# Reading a nanobody interface, one candidate at a time

The target is an RNA polymerase sigma factor 70 region 4 type 2 domain-containing protein from Actinomycetota.

Target sequence: MDRAELTESVEFERFLATAEPRLRTALTAAYGPIDGRAAAVDALSWAWENWSRLSEMSNPIGYLFRVGQTSARRQHAKAFPLDVDLRVAADIRPWLDLDLARSLGELSEQQRLVVLLVHAFGWTVRETAEALELAPSTVQTHAERAIARLRQSLEGCDAHDR

Starting nanobody, numbered sequentially rather than by an antibody scheme: QVKLQESGGGLVQPGGSLRLSCASSVPISSFNNMGWYRQAPGKQRELVAGIIWGGLTVYADSVKGRFTISRDDAKNTVFLQMNSLTTEDTAVYYCNAVVFVNGEFEAYWGQGTQVTVSS

Backbone model:
């Protein structure tokens, strides 16, 4: 094993340590615990085989999300199963049970994914824009509209009783 | 080390009001979710009110219209204003905060403050 291979392996392992949990959580939220986890594995396998190219990208996590999304769709994964892996996290499940899950389900797929990536999972606007193939300004608009819609849904439940 | 400290509990008559406070040892803007749980004797702990992303507020159906959650970032404090209290609101109230770090949720809890609604 030459020195270049050892150096690339160490760099990839460092990248993997931070990227894997972020990617797995996002793809699992998008496609559920079985298909989303498999998509994350596929994306990370692609990242290993293409590390030299990926390491030069400005938004590698966003690109890997697209790789995973393509893999999930090729396997006929269901679009956006709301409430999936987040429901098993005891620390967050009660929050979903306070009508948040229903309100998220009222958003468009793109608005729901934007609000989850940006607000729930802490992705930057640039990372999210790469993942969704949107302009950064469009990501910001979707996030703002998603929050406004969620506010109306969460507050409007009682207001619509009239 | 994150610490959450509740205050403001006590004994109150039905129809009365109380205001709970939760002071944080760190800026509350650092949390994704912050709110209040309660646990009545013999019951499971339940989330009753919270503040999440972008200042959205969520409430359990049993407290909507009677409880109001708010925050003061300068004081690192979250408040729960409880109005029109009934005996069914008697519980230990716990402050909770959640942050998403490295693909996992981390939760922090206060020690609780007793609220007793009784004649």
């Amino acid at each position: 094993m030459d020195r270049a291979e050892l150096t690339e392996s160490v760099e990839f392992e460092r990248f993997l340590a931070t990227a894997e949990p972020r990617l797995r959580t996002a793809l699992t939220a998008a496609y559920g615990p079985i298909d989303g986890r498999a998509a994350a594995v596929d994306a990370l396998s692609w990242a290993w085989e293409n590390w030299s190219r990926l390491s030069e990208m400005s938004n590698p996590i966003g690109y890997l999300f697209r790789v995973g999304q393509t893999s999930a769709r090729r396997q006929h994964a269901k679009a956006f199963p709301l409430d999936v892996d987040l429901r098993v996290a005891a620390d967050i499940r009660p929050w979903l049970d306070l009508d948040l899950a229903r309100s998220l389900g009222e958003l468009s797929e793109q608005q729901r994914l934007v609000v989850l990536l940006v607000h729930a999972f802490g992705w930057t606007v640039r990372e999210t824009a790469e993942a969704l193939e949107l302009a950064p300004s469009t990501v910001q608009t979707h996030a703002e509209r998603a929050i406004a819609r969620l506010r109306q849904s969460l507050e409007g439940c009682d207001a619509h009783d009239r | 080390q994150v610490k959450l400290q509740e205050s403001g509990g006590g004994l109150v008559q039905p129809g009365g009001s109380l205001r709970l406070s939760c002071a944080s040892s760190v800026p509350i803007s650092s949390f994704n979710n912050m709110g209040w749980y309660r646990q009545a004797p013999g019951k499971q702990r339940e989330l009753v009110a919270g503040i999440i992303w972008g200042g959205l507020t969520v409430y359990a159906d049993s407290v909507k219209g009677r409880f109001t959650i708010s925050r003061d970032d300068a004081k690192n404090t979250v408040f729960l204003q409880m109005n029109s209290l009934t005996t069914e609101d008697t519980a230990v109230y716990y402050c909770n905060a959640v942050v998403f770090v490295n693909g996992e949720f981390e939760a922090y809890w206060g020690q609780g403050t007793q609220v007793t609604v009784s004649s």

Every structure and binding verdict here is computed, not measured.

## CDR3 and CDR2 at position 52

How does mutating the binder's phenylalanine 100 to leucine change predicted binding? It leaves it about as is. The CDR3 phenylalanine rests against the target's Thr25 and Phe121, whereas leucine only grazes Gly122. The contacts don't explain why this costs so little. The starting design remains the parent, the best so far.

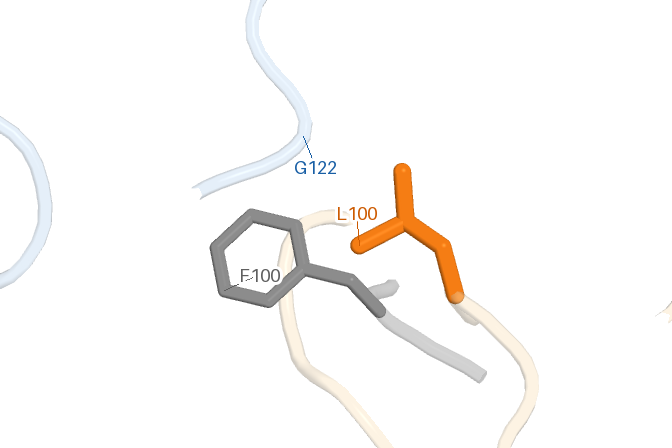
Phenylalanine 100 to leucine near the target's Gly122, with the old side chain overlaid in gray, the new one in orange and the target in blue. Throughout, dashed lines are the polar contacts of just the one model drawn; the description keeps to bonds found in a majority of the models.

With isoleucine 52 to tyrosine and phenylalanine 100 to leucine together, does the candidate hold the target more or less tightly than the parent? More tightly, the prediction says. Ile52, in CDR2, touches the target's Trp95 and Leu100. Tyrosine keeps the contact with target Leu100, lies against Asp97 and hydrogen-bonds to its backbone. The pose shifts: the binder's Leu100 meets target Phe121, and its Glu104 forms a salt bridge with target Arg24. Since the leucine alone is neutral, the gain probably comes from tyrosine, whose ring and hydroxyl suit a partly polar loop. Both mutations enter the parent.

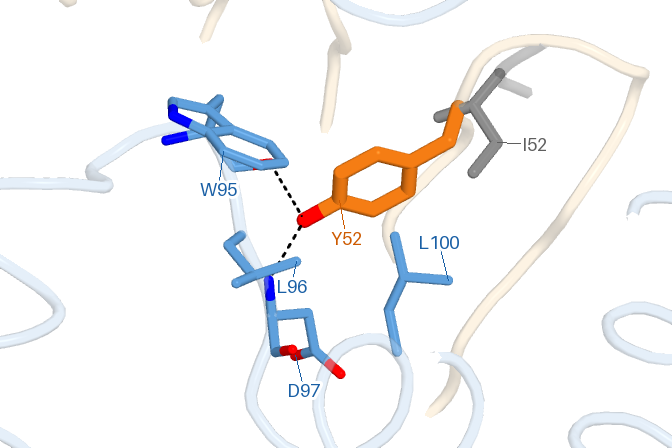
Isoleucine 52 to tyrosine beside the target's Trp95, Leu96, Asp97 and Leu100.

## The CDR2 tip and its flanks

Suppose we mutate tryptophan 53 to asparagine and glycine 54 to glutamine: is this a poorer binder? Yes, a far poorer one in the prediction. Trp53 nestles among the target's helical Val115, His119, Ala120, Ile147 and Leu150, while Gly54's backbone hydrogen-bonds to target Arg151. The candidate yields no reliable pose. Losing a large ring from a mostly hydrophobic patch is a plausible cause, but either mutation could be responsible.

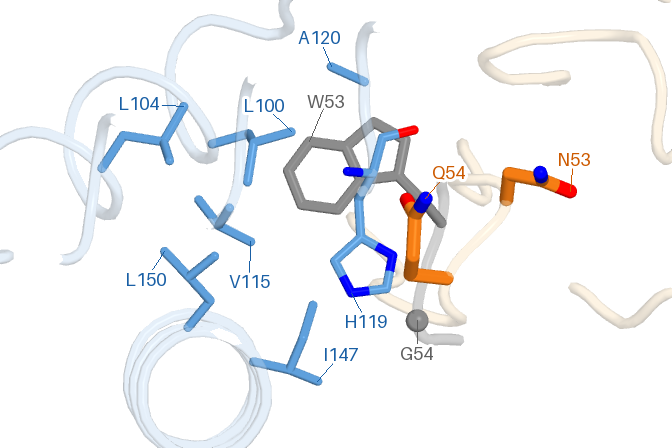
Tryptophan 53 to asparagine and glycine 54 to glutamine, laid onto the parent's pose near target Val115, His119 and Ile147.

Would a candidate with threonine 57 to aspartate and glycine 103 to leucine beat the parent? Probably not; it is predicted to fall short. Position 57 only brushes target Leu154 either way. In CDR3, Gly103's backbone hydrogen bond to target Thr25 disappears, as does Glu104's salt bridge. Leucine may disturb this loop, though aspartate could also contribute.

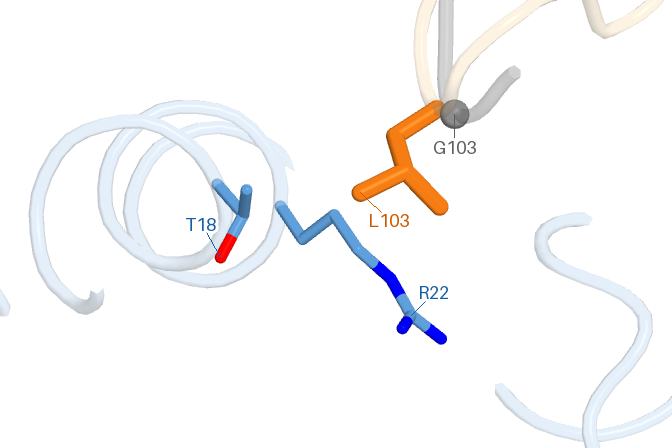
Glycine 103 to leucine near the target's Thr18 and Arg22, with the parent overlaid.

## Around the target's Trp95

Is combining tyrosine 52 to arginine, valine 98 to histidine and phenylalanine 105 to serine likely to harm binding? Yes, severely, by the prediction. In a shifted pose, Arg52 trades tyrosine's backbone hydrogen bond for a salt bridge with target Asp97. His98 touches target Pro94 and Trp95, as valine does. Ser105 gives up phenylalanine's contacts with target Trp95 and Phe121. The salt bridge apparently cannot offset the other changes.

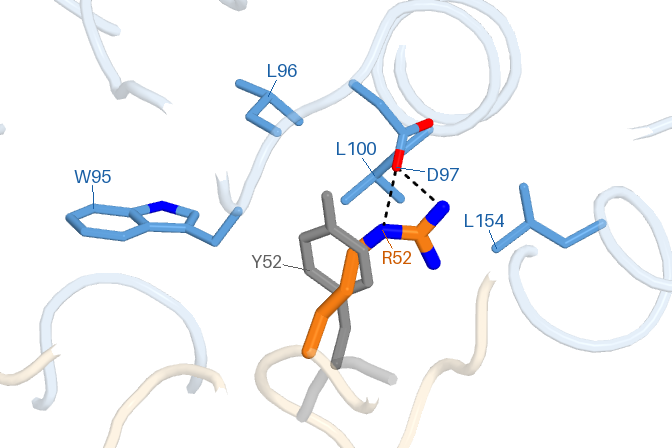
Tyrosine 52 to arginine beside the target's Trp95, Asp97 and Leu100.

What does phenylalanine 105 to tyrosine do on its own? It sharply erodes predicted binding. The parent's ring sits against target Trp95 and Phe121, yet adding just a hydroxyl leaves no dependable pose, and so no contacts to explain the loss.

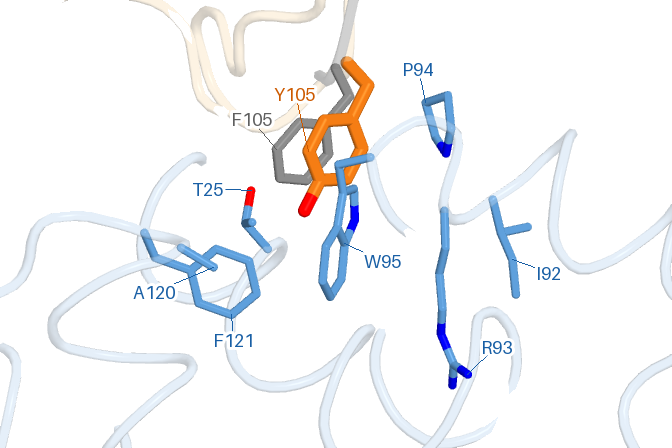
Phenylalanine 105 to tyrosine, laid onto the parent's pose near target Trp95, Ala120 and Phe121.

## Position 54 and the Trp95 loop

After mutating glycine 54 to serine, is the candidate a stronger or weaker binder than the parent? Far weaker, as modelled. The parent's backbone hydrogen bond to target Arg151 gives way to an unresolved pose. Glutamine here also accompanies a collapse, so the CDR2 tip may need a backbone shape that glycine adopts most easily.

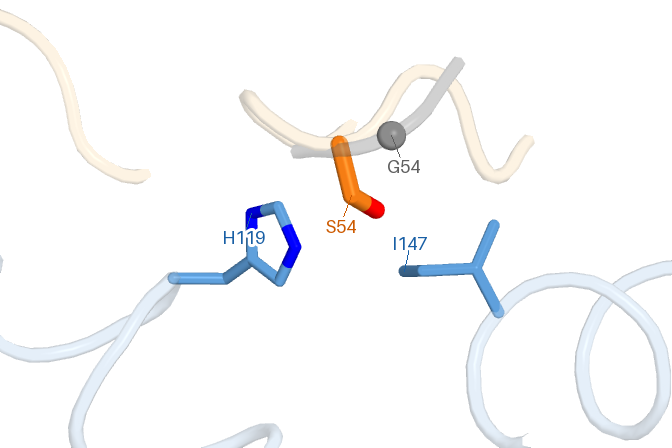
Glycine 54 to serine, laid onto the parent's pose near target His119 and Ile147.

Suppose valine 98 becomes isoleucine: does binding suffer? No, it is predicted to be about as good as before. Valine touches target Pro94 and Trp95, and isoleucine retains only Trp95. These similar branched side chains seem interchangeable here, and the parent keeps valine.

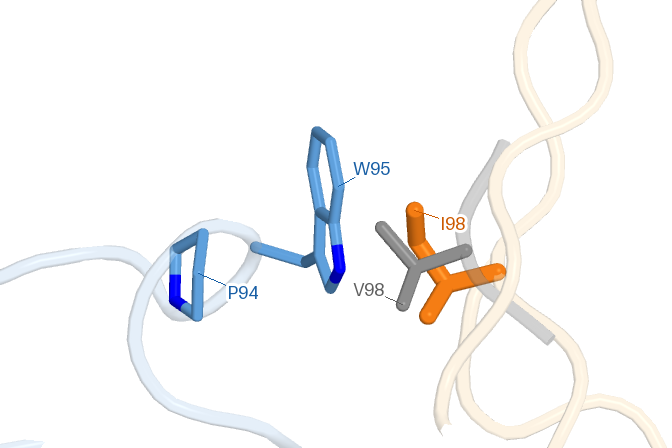
Valine 98 to isoleucine beside the target's Pro94 and Trp95.

## Position 105 in combination

Would tyrosine 52 to isoleucine, threonine 57 to leucine and phenylalanine 105 to tyrosine outdo the parent? Probably not; the prediction is weaker binding. Ile52 touches only target Trp95, surrendering the Asp97 hydrogen bond, and Leu57 finds no stable partner. The pose shifts, and Tyr105 leaves target Trp95 and Phe121 for Asp91 and Ile92, hydrogen-bonding to the backbone of Ala120. Binder Gly103 and Glu104 lose their polar links. No single mutation can be blamed.

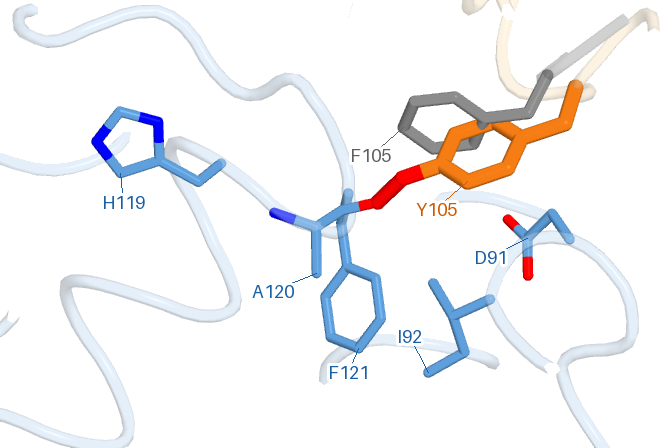
Phenylalanine 105 to tyrosine near the target's Asp91, Ile92 and Ala120, with the parent overlaid.

Are glycine 55 to leucine, phenylalanine 105 to tyrosine and alanine 107 to serine likely to be harmful together? No, they are predicted to be neutral. Gly55 only skims target Arg151, while Leu55 reaches His119 and Ile147 and takes over Gly54's backbone hydrogen bond to Arg151. Tyr105 holds target Trp95 and Phe121 and adds the Ala120 bond. Position 107 has no lasting contact either way. Tyrosine's effect seems to depend on the accompanying mutations. The parent stays.

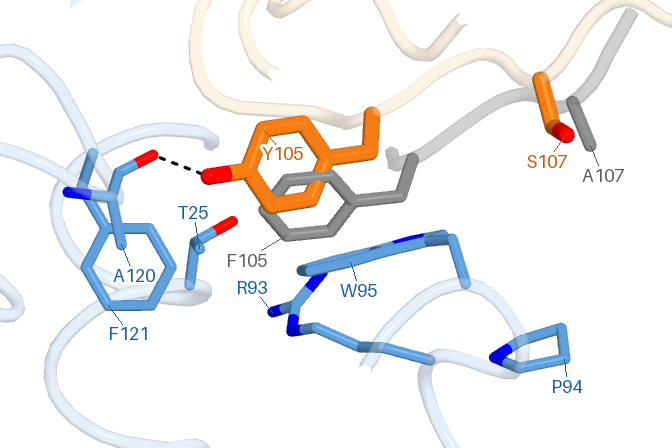
Phenylalanine 105 to tyrosine and alanine 107 to serine, with target Trp95, Ala120 and Phe121.

How do tryptophan 53 to threonine and phenylalanine 105 to glutamine change binding? They are predicted to erode it badly. Trp53's contacts with the target helices and Phe105's with target Trp95 and Phe121 both depend on large rings. With polar replacements, no credible pose emerges, though the two effects cannot be separated.

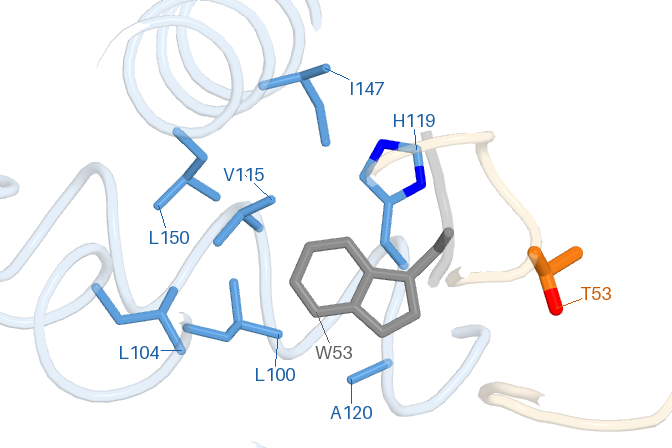
Tryptophan 53 to threonine, laid onto the parent's pose near target Val115, His119 and Leu150.

Is the binder better or worse with valine 98 to leucine, phenylalanine 105 to tyrosine and alanine 107 to serine? Better, as computed. Leu98 keeps valine's contacts with target Pro94 and Trp95. Tyr105 keeps Trp95 and Phe121 and bonds to Ala120's backbone, while Ser107 stays clear of the target. Binder Trp53 exchanges target Ile147 for Trp95, also hydrogen-bonding to its backbone, and Gly54's bond to Arg151 is lost. A snugger fit around Trp95 may explain the gain, but credit belongs to the trio, which enters the parent.

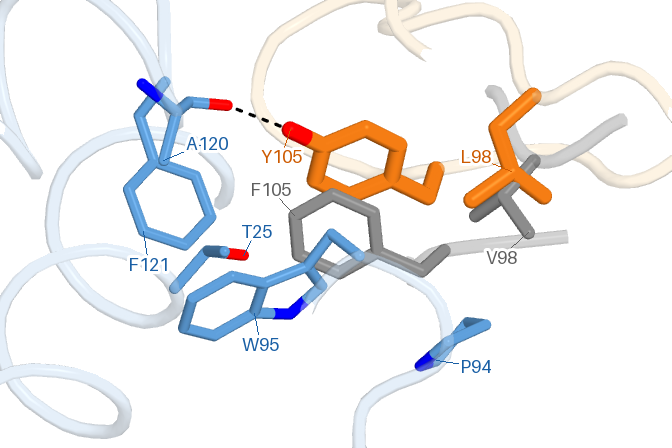
Valine 98 to leucine and phenylalanine 105 to tyrosine around the target's Pro94, Trp95 and Phe121.

## The edges of CDR2 and CDR3

Suppose threonine 57 alone becomes leucine: is this a poorer binder? No, a better one, by prediction. Both side chains merely graze target Leu154, so the contacts offer no explanation. Leu57 joins the parent.

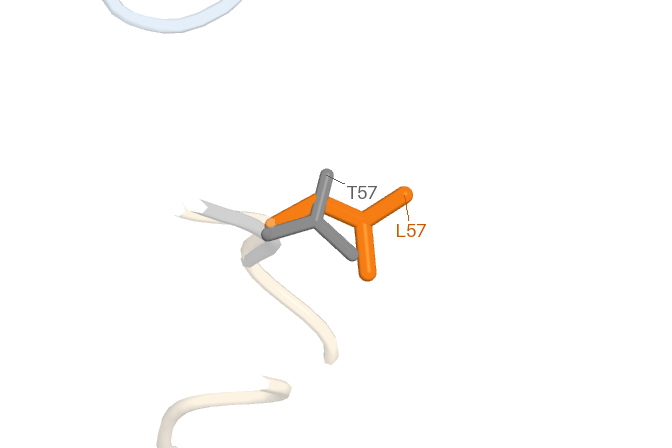
Threonine 57 to leucine, with no target residue close enough to draw.

Would asparagine 102 to leucine beat this parent? Probably not; they are predicted to be even. Asparagine touches target Thr18 and hydrogen-bonds to Ala17's backbone, while leucine just skims Thr18, Pro21 and Arg22. That bond appears dispensable, but the parent retains Asn102.

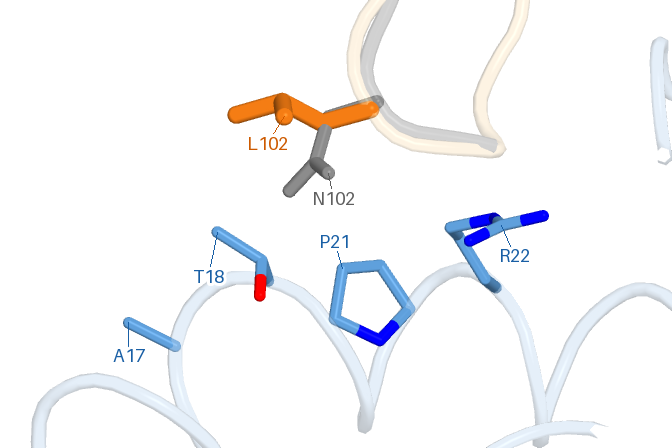
Asparagine 102 to leucine beside the target's Ala17, Thr18, Pro21 and Arg22.

Is combining valine 58 to lysine, leucine 100 to phenylalanine and asparagine 102 to serine likely to hurt? Yes, the predicted loss is large. Lys58 swaps valine's contact with target Asp97 for a salt bridge to Asp99. Phe100 adds target Thr25 to its Phe121 contact, and Ser102 leaves Ala17 and Thr18 to bond to Thr25 through its own backbone. The pose shifts and binder Trp53 lets go of target Trp95, which may outweigh the new contacts. The parent is unchanged.

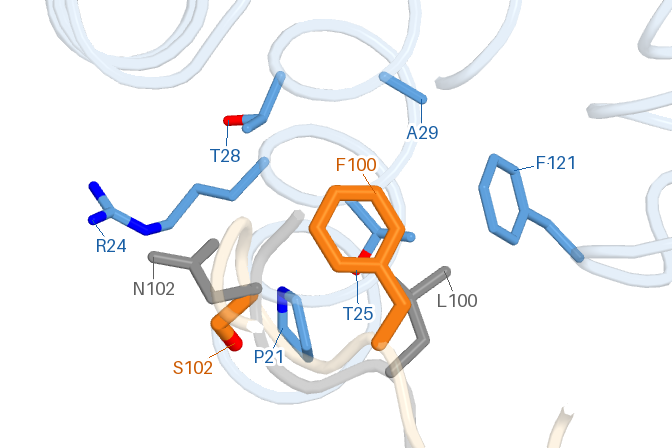
Leucine 100 to phenylalanine and asparagine 102 to serine near target Thr25 and Phe121, with the parent overlaid.

## What this target wants

The best design carries Tyr52, Leu57, Leu98, Leu100, Tyr105 and Ser107. It is predicted to bind far better than the start, with a confidently modelled interface.

Final sequence: QVKLQESGGGLVQPGGSLRLSCASSVPISSFNNMGWYRQAPGKQRELVAGIYWGGLLVYADSVKGRFTISRDDAKNTVFLQMNSLTTEDTAVYYCNALVLVNGEYESYWGQGTQVTVSS

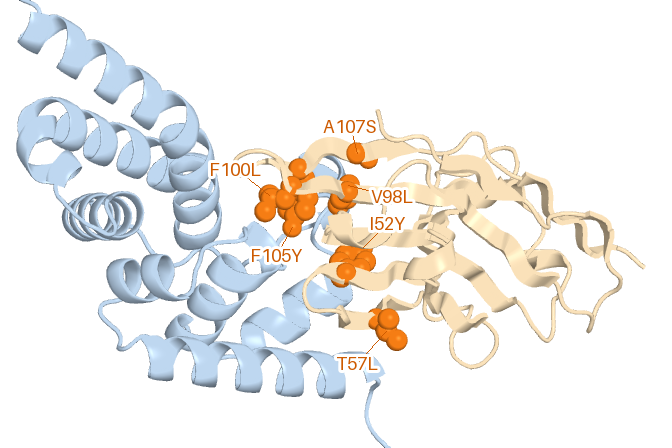
The final complex, with the target pale blue, the binder pale orange and mutated side chains as orange spheres.

The predictions favor enclosing the target's Trp95 with rings and aliphatic side chains: tyrosine at binder position 52, tryptophan at 53, leucine at 98 and an aromatic at 105. Tyrosine at 105 holds up only in combinations that include Ser107.

They also favor keeping the binder's Trp53 and Leu56 against the hydrophobic faces of the target helices, with glycine at 54 and leucine at 57. Binder Gly103 and Glu104 supply polar links to target Thr25 and Arg24, while positions 100 and 102 tolerate leucine.

They argue against a side chain at 54 and against combinations that replace the rings at 53 or 105 with smaller polar residues. New salt bridges to target Asp97 or Asp99 deserve caution too, since both appear in candidates with much weaker predicted binding.